# Mutations in a nanobody modelled against a lipoprotein

## The starting design

The starting design was a nanobody of 113 residues, directed against a lipoprotein whose sequence here may represent only one domain. It could not be placed on the target with confidence, so it offered no defined interface to build on. All structures and changes in binding described below came from computation, not experiment.

Target sequence: MKRLLLGLLLAASGTAHAGIPLLNATCPGNIEVHADKGGPVYINGKEATLKKFNDNYFEAKGGGVTVSLSINPDGSPDVSYTGKNKANGVCQIKD

Starting nanobody: EVQLVESGGGVVQPGGSLRLSCVASRIILGLNDMAWYRQTPGNQRDWLATILSNGKTAYADSVKGRFTVSRDNAKNTVYLQMNSLRPEDTALYYCRDVLLDYWGQGTLVTVSS

Structure prediction before any mutation:
């Protein structure tokens, strides 16, 4: 991880997004979602394609799934997972 | 294959209200996260609202407080209640299945002064 600061080229879409908190979530079907503060968003350890709708709503796509990220007025996130074969639902936020 | 059919559009005076419906034909899967957009000629589609599978909602600033999205999972239907309509709300309104990135044909709303 030391080289993340210098050689992390994969963050080419690494525009910081105000509203995105540091978060870890577990979604149905053992899908793990991680966001760094301001992004990026990762699905199962791989950087997802992030679409910003406004400062409080985002969609992240990766690995055949879409994650909806909604930021409440107090800054807390709601994470919803929409996947294949009825694998959808609310994700559980972890510390 | 999912089919999304919007309805409820029409002509309304400024200050009026309309309720749009979006019916999803894929009855086995239930509703995913669903969104509403609108489009005027020559412009990209503008996001208006999303309703998550757990019922949580998000709105664009331009419609927050006037539009309400809701869902009826038993009917595979999403609604957009539009109040205090303005001439600038005149557009073709689409629903979208967020997972499939699939869109309906749209329903036209005209707000004429």

Residues are numbered sequentially along each chain, not by an antibody numbering scheme. Each variant was made from the best design up to that point, the running best, and compared with it.

## Leu52Met/Tyr59Glu/Leu99Pro

Once the Leu52Met/Tyr59Glu/Leu99Pro variant was adopted, the binder was predicted to bind the target more tightly, and a defined pose emerged. In CDR2, Met52 lay against the target's Ser68, Ser70 and Asp78, while the binder's Glu59 formed a backbone hydrogen bond with the target's Asn54. In CDR3, Pro99 rested on the target's Thr82.

A flexible methionine may adapt well to small polar side chains, and proline may stiffen its loop, but the individual contributions could not be separated. All three mutations were carried forward.

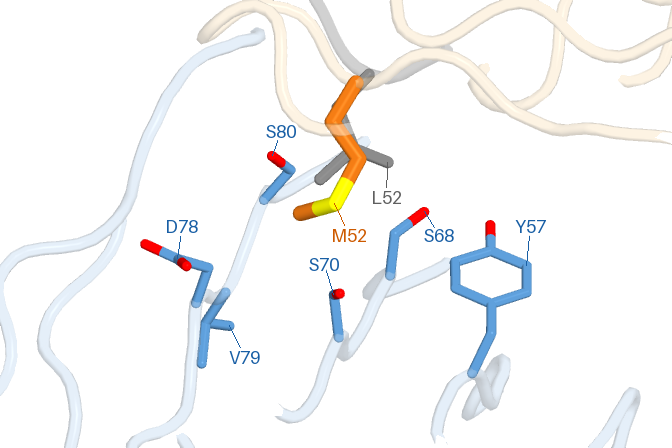
Leu52Met near the target's Ser68, Ser70 and Asp78, with the old side chain in gray, the new one in orange and target residues in blue. The close-ups each come from a single predicted structure, whose polar contacts are dashed; only those that persist from model to model count as bonds in the text.

## Asn54Thr/Ala58Gly/Asp101Ser

For Asn54Thr/Ala58Gly/Asp101Ser, predicted binding was far weaker than that of the running best, and no reliable pose remained. The binder's Asn54 and Ala58, in CDR2, had touched the target's Val90 and Tyr57 respectively, and Asp101 in CDR3 had formed a salt bridge with the target's Lys61. Serine cannot supply that charge and glycine has no side chain to pack, so either loss may have mattered.

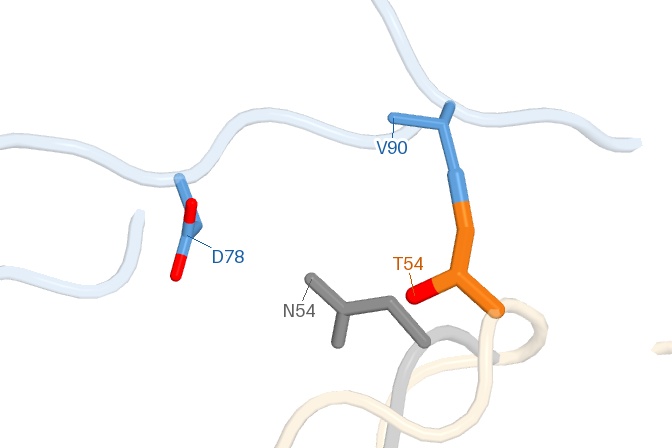
Asn54Thr in the binder, with the target's Asp78 and Val90.

## Asn32Leu/Asn54Asp

Introducing Asn32Leu/Asn54Asp lowered the binder's predicted affinity and left its placement uncertain. Asn32, in CDR1, had only grazed the target's Asn88, while the binder's Asn54 had rested on the target's Val90. Aspartate keeps the shape of asparagine but adds a charge, which may be unwelcome beside a hydrophobic valine, although the leucine could also have been responsible.

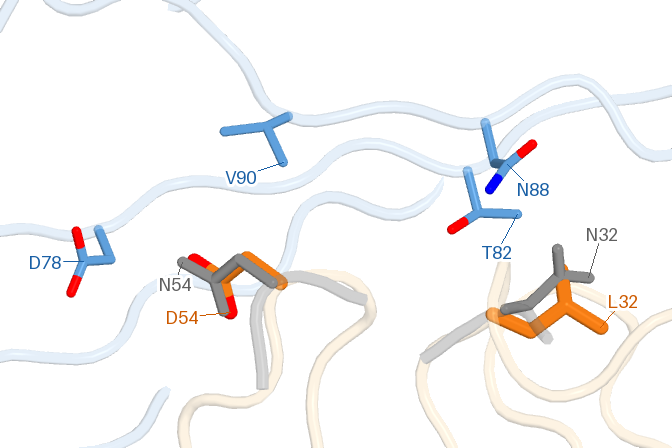
Asn32Leu and Asn54Asp, with the target's Asp78, Thr82, Asn88 and Val90.

## Asp33Leu/Ala58Ser/Asp101Phe

Asp33Leu/Ala58Ser/Asp101Phe was strongly unfavorable for modelled binding, and yielded no dependable pose. Asp33 in CDR1 had hydrogen-bonded to the target's Ser68, Ala58 had lain against the target's Tyr57, and Asp101 had paired with the target's Lys61. Neither leucine nor phenylalanine can make such polar side-chain interactions, which plausibly contributed to the decline.

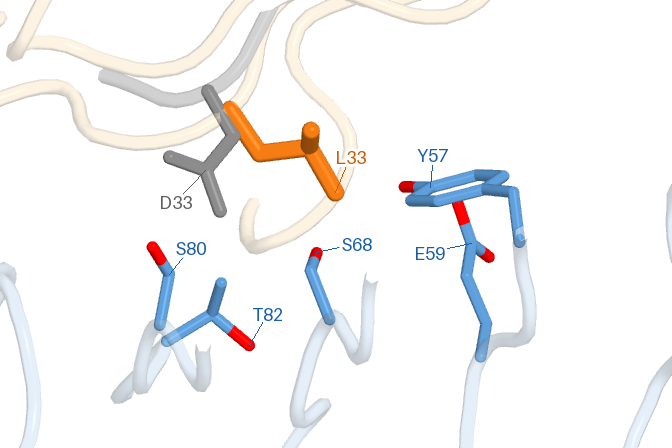
Asp33Leu, laid onto the earlier design's pose, with the target's Tyr57, Glu59, Ser68, Ser80 and Thr82.

## Asp33Arg/Leu100Asp

Swapped into the running best, Asp33Arg/Leu100Asp greatly boosted predicted binding. Where Asp33 had bonded only to the target's Ser68, Arg33 hydrogen-bonded to Ser68, Thr82, Asn88 and the backbone of Tyr81, and also lay along Ser80 and Tyr81. Arginine is long and donates hydrogen bonds in several directions, which appears to suit this patch of hydroxyl and amide groups. In CDR3, Leu100 had only brushed the target's Gly83, whereas Asp100 formed a salt bridge with the target's Lys86.

The pose also shifted. The binder's Leu31 gained a backbone hydrogen bond to the target's Asn88, and its framework Tyr37 settled against the target's Phe53 and Tyr57. In exchange, the binder's Trp47, Thr50 and Met52 lost their packing with the target's Phe53, Tyr57 and Ser68, respectively. Both mutations were carried forward, and the gain cannot be assigned to either alone.

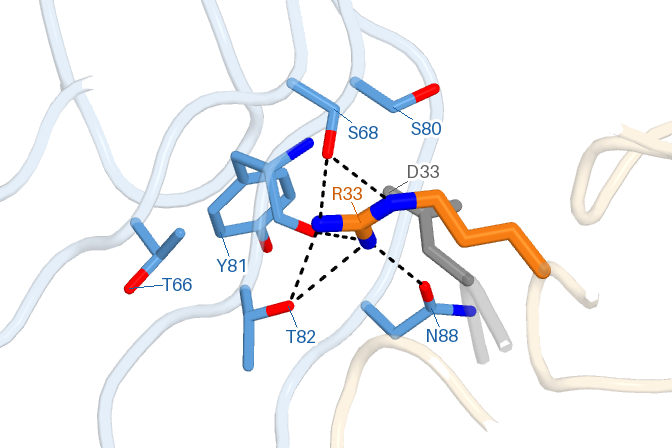
Asp33Arg, with the target's Thr66, Ser68, Ser80, Tyr81, Thr82 and Asn88.

## Ser53Ala/Val98Ile/Pro99Ile

With Ser53Ala/Val98Ile/Pro99Ile, the binder was expected to hold the target far more loosely. Ala53 in CDR2 lost the light contact that serine had made with the target's Asn88, Gly89 and Val90. In CDR3, Ile98 skimmed the target's Tyr57, Glu59 and Ser68 as valine had, and Ile99 took over proline's packing on the target's Asn88.

The larger losses lay in CDR1, where Leu31 no longer bonded to the target's Asn88 and Arg33 gave up its bond to Ser68 and its packing on Ser80. Modest substitutions thus seemed able to disturb a neighboring loop.

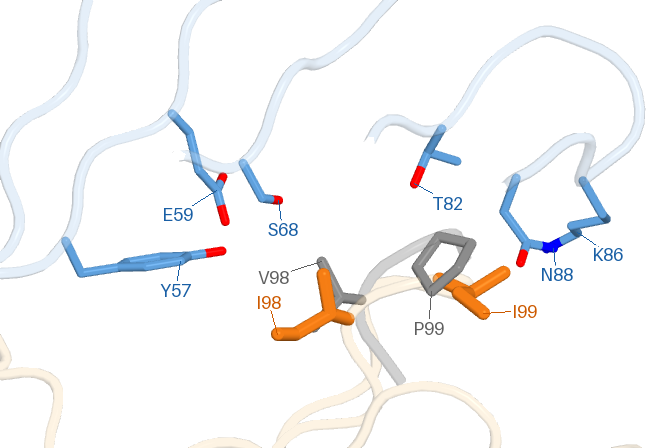
Pro99Ile and Val98Ile, with the target's Tyr57, Glu59, Ser68, Thr82, Lys86 and Asn88.

## Met52Ser/Pro99Gly

Computed binding of the Met52Ser/Pro99Gly variant fell far below that of the running best, with no trustworthy pose. Met52 had rested on the target's Asp78, and Pro99 on the target's Asn88. Both replacements offer less surface for packing, and glycine frees a backbone that proline had restrained.

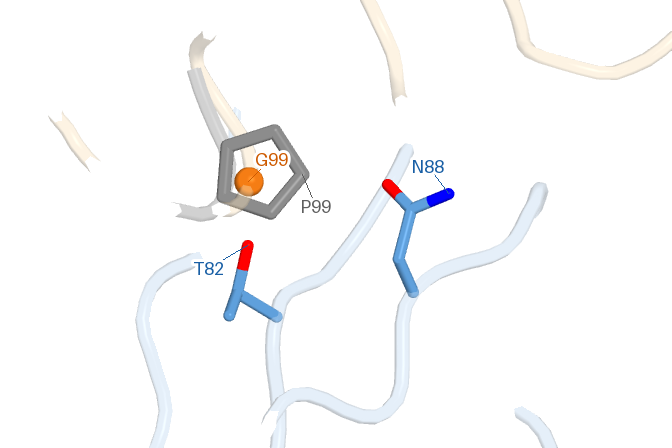
Pro99Gly, laid onto the earlier design's pose, with the target's Thr82 and Asn88.

## Leu31Phe/Ser53Leu/Arg96Gln

Introducing Leu31Phe/Ser53Leu/Arg96Gln sharply reduced predicted affinity. Leu53 packed against the target's Gly89 and Val90 more fully than serine had. However, Phe31 lost the backbone bond to the target's Asn88, and neutral Gln96 in CDR3 lost the salt bridge that arginine had made with the target's Glu59.

In the shifted pose, the binder's Arg33 left the target's Ser80 and Tyr81 for Tyr57 and Glu59, taking over the vacated salt bridge. These new contacts apparently did not compensate for those lost.

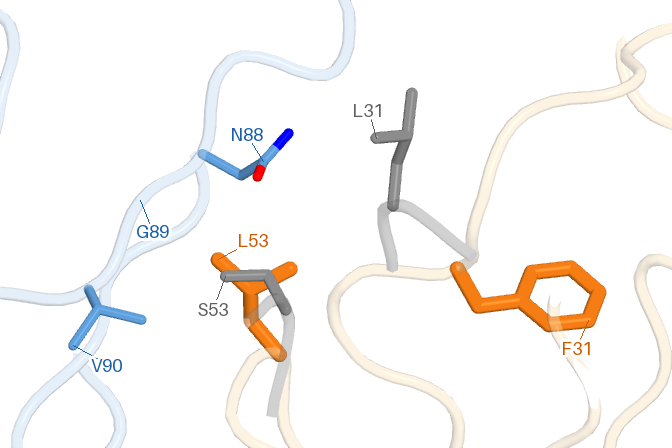
Ser53Leu and Leu31Phe, with the target's Asn88, Gly89 and Val90.

## Arg33Ser/Arg96Glu/Pro99Val

Arg33Ser/Arg96Glu/Pro99Val was highly unfavorable for predicted binding, and the complex could not be modelled with confidence. Serine is too short to span Arg33's network from the target's Ser68 to Asn88, and Glu96 would face a like charge in the target's Glu59. Valine also replaced the proline that had lain on the target's Asn88, so several explanations were possible.

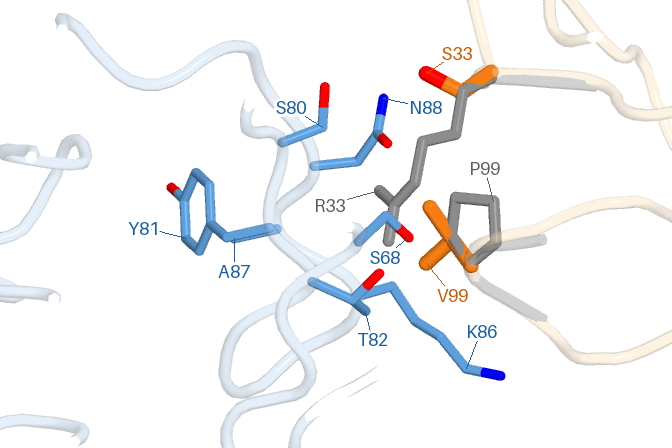
Arg33Ser and Pro99Val, laid onto the earlier design's pose, with the target's Ser68, Ser80, Tyr81, Thr82, Lys86 and Asn88.

## Asn32Gln/Ser53Asp

Placed in the running best, Asn32Gln/Ser53Asp severely impaired modelled binding. Gln32 lost asparagine's faint contact with the target's Asn88, while Asp53 still brushed the target's Asn88 and Gly89 but no longer Val90. These small changes hardly explained the outcome by themselves. More tellingly, the binder's Leu31 and Arg33 both lost their hydrogen bonds to the target's Asn88, and Arg33 stopped packing on Tyr81, suggesting that CDR1 had been unsettled.

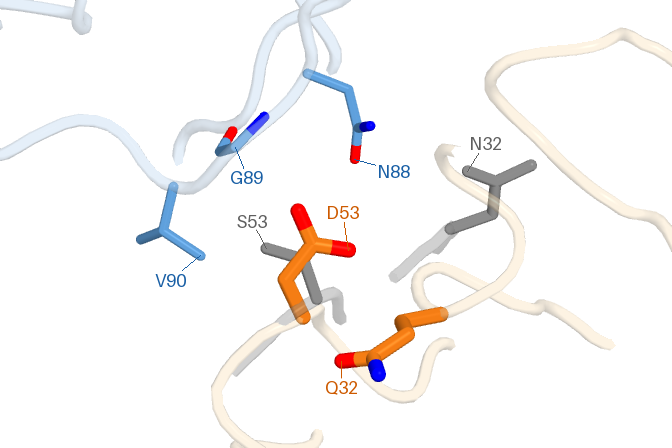
Ser53Asp and Asn32Gln, with the target's Asn88, Gly89 and Val90.

## Met52Phe/Pro99Thr

Once Met52Phe/Pro99Thr was introduced, the binder was predicted to bind much more loosely and had no well-defined position. A rigid phenyl ring may fit poorly where methionine had lain against the target's Asp78. Threonine, for its part, lacks the ring with which proline had restrained CDR3 beside the target's Asn88.

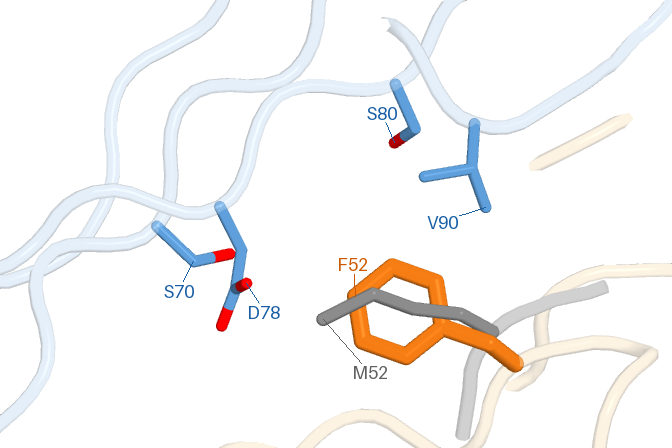
Met52Phe, with the target's Ser70, Asp78, Ser80 and Val90.

## Leu31Ile/Ser53Asp/Arg96Ala

For Leu31Ile/Ser53Asp/Arg96Ala, expected binding was much weaker than that of the running best. Ile31 lost the backbone bond to the target's Asn88, Ala96 could not pair with the target's Glu59, and Asp53 made only glancing contacts around the target's Ser80 and Asn88 to Val90.

As the pose moved, the binder's Leu29 met the target's Lys86, and its Trp47 and Thr50 returned to the target's Phe53 and Tyr57, from which its Tyr37 withdrew. Arg33 also lost its bond to the target's Asn88. The packing partly resembled the weaker arrangement seen before Asp33Arg/Leu100Asp.

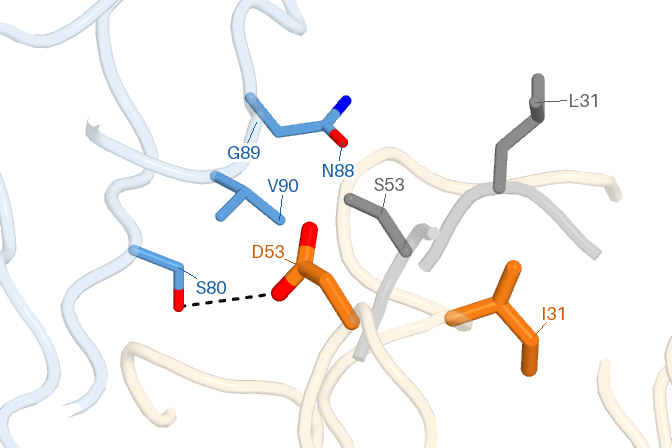
Ser53Asp and Leu31Ile, with the target's Ser80, Asn88, Gly89 and Val90.

## Ser53Tyr/Ala58Asp

Introducing Ser53Tyr/Ala58Asp greatly lowered computed affinity and left the pose unresolved. Both original CDR2 residues were small and touched the target only lightly, Ser53 near Asn88 to Val90, and Ala58 near Ser70, Asn72 and Asp78. Tyrosine may have been too bulky, and the new aspartate may have been repelled by the target's Asp78.

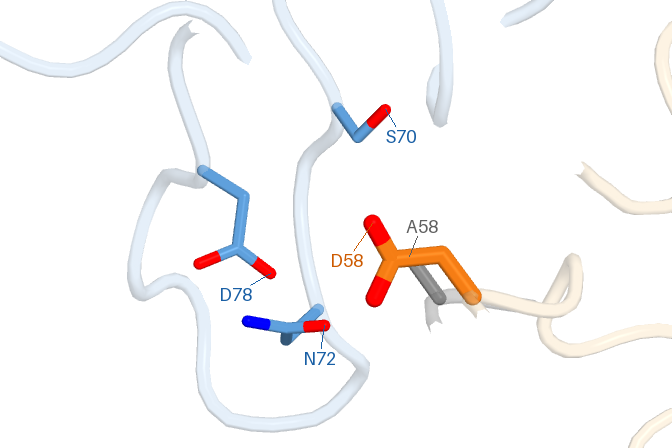
Ala58Asp, with the target's Ser70, Asn72 and Asp78.

## Met52Glu/Lys56Asn/Arg96His

Met52Glu/Lys56Asn/Arg96His was very unfavorable for predicted binding, with no credible placement on the target. Met52 and Lys56 in CDR2 had both packed on the target's Asp78, the lysine also forming a salt bridge, and Arg96 had paired with the target's Glu59. The mutations removed positive partners from both acidic residues and added a negative charge near Asp78, making electrostatic mismatch a likely cause.

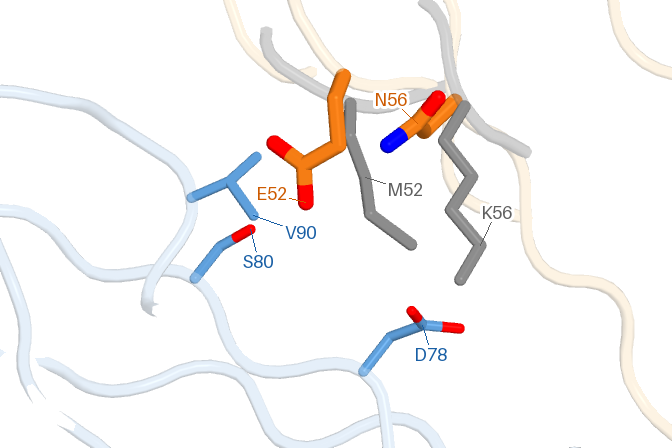
Met52Glu and Lys56Asn, laid onto the earlier design's pose, with the target's Asp78, Ser80 and Val90.

## Asn54Leu/Glu59Trp/Arg96His

Applied to the running best, Asn54Leu/Glu59Trp/Arg96His heavily impaired predicted binding. Leu54 kept asparagine's packing on the target's Val90. The binder's Trp59 made a backbone hydrogen bond with the target's Asn54, whereas glutamate had merely brushed the target's Pro73. His96, shorter than arginine and largely uncharged, lost the salt bridge with the target's Glu59.

The binder shifted, bringing its Asn32, Trp47 and Met52 against the target's Asn88, Phe53 and Tyr57, respectively. Meanwhile Leu31 lost its bond to the target's Asn88, and Arg33 lost its hold on Ser80 and the Tyr81 backbone. Again, added packing did not appear to replace the polar anchors.

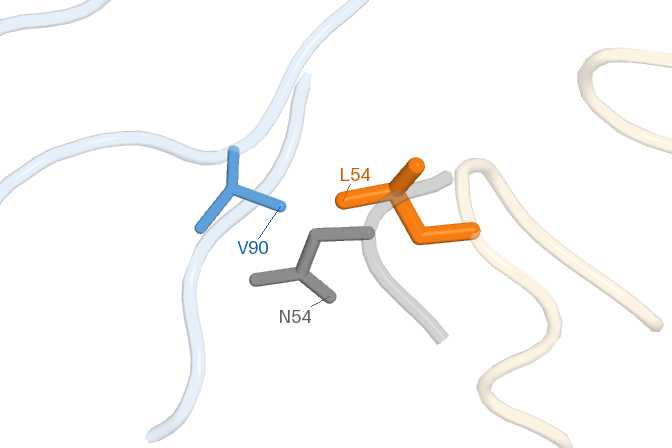
Asn54Leu in the binder, with the target's Val90.

## Arg96Lys/Pro99Ile

With Arg96Lys/Pro99Ile, modelled binding was far looser and the pose became uncertain. Lysine retained the charge with which Arg96 had engaged the target's Glu59, but it lacks arginine's reach and planar hydrogen-bonding group. Because the proline on the target's Asn88 was replaced too, this variant could not show whether lysine alone would suffice.

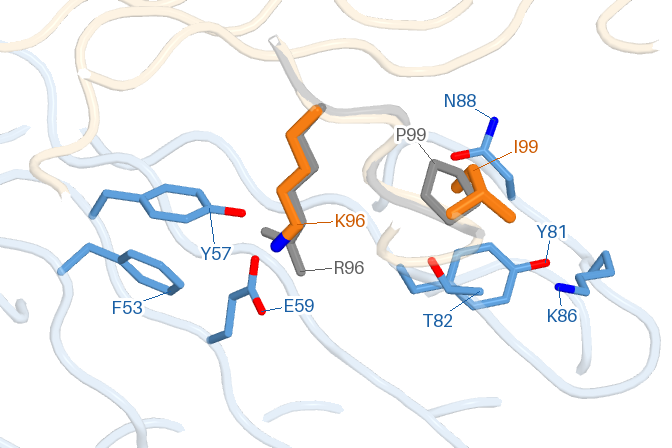
Pro99Ile and Arg96Lys, laid onto the earlier design's pose, with the target's Phe53, Tyr57, Glu59, Thr82, Lys86 and Asn88.

## Arg33Asp/Met52Leu/Pro99Val

Predicted binding of Arg33Asp/Met52Leu/Pro99Val was far weaker than that of the running best, and no convincing pose was found. Positions 33 and 52 reverted to their starting residues, giving up arginine's hydrogen-bond network and methionine's contact with the target's Asp78, while valine displaced the proline at the target's Asn88. Keeping Asp100 was not enough to hold the modelled complex in place.

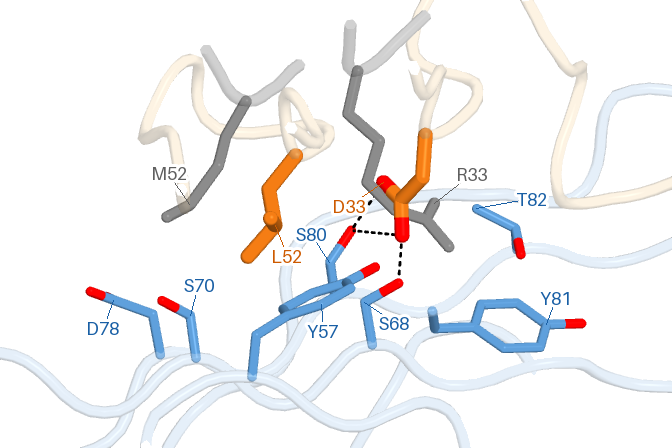
Arg33Asp and Met52Leu, with the target's Tyr57, Ser68, Ser70, Asp78, Ser80, Tyr81 and Thr82.

## The resulting design

The best design overall combined Leu52Met/Tyr59Glu/Leu99Pro with Asp33Arg/Leu100Asp. It was predicted to bind far better than the start, although its interface was modelled with only moderate confidence.

Final nanobody: EVQLVESGGGVVQPGGSLRLSCVASRIILGLNRMAWYRQTPGNQRDWLATIMSNGKTAEADSVKGRFTVSRDNAKNTVYLQMNSLRPEDTALYYCRDVPDDYWGQGTLVTVSS

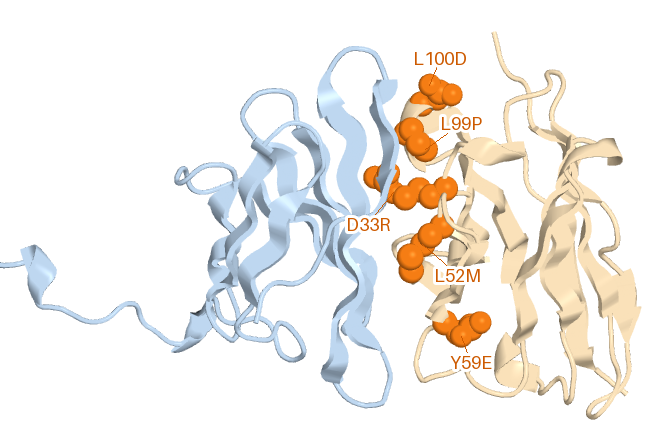
The final complex, with the target in pale blue, the binder in pale orange and side chains that differ from the start as orange spheres.

## What this target wants from a binder

The predictions favored a binder that covers the target's strands with well-placed polar groups. Central to this was a long hydrogen-bond donor, arginine, at binder position 33, reaching the target's Ser68, Thr82, Asn88 and Tyr81 backbone, with Leu31 also bonding to Asn88. Complementary charges surrounded it: the binder's Arg96 met the target's Glu59, Lys56 met Asp78, and Asp100 met Lys86. Packing was best served by flexible Met52 on the target's Asp78, rigid Pro99 on Asn88, and the binder's Asn54 on Val90, with small residues retained at binder positions 53 and 58.

The framework also contributed, though its contacts were never mutated. The binder's Tyr37 and Trp47 covered the target's aromatic patch at Phe53 and Tyr57, and its Gln44, Asp46 and Asp61 hydrogen-bonded along the target's Lys52 to Asn56.

The predictions argued against removing or reversing the paired charges, placing acids near the target's Asp78, and trading CDR1 hydrogen bonds for extra packing. Every replacement of Met52, Ser53, Arg96 or Pro99 came with much weaker predicted binding. Since every variant carried several mutations, these preferences describe a favored combination more securely than any single position.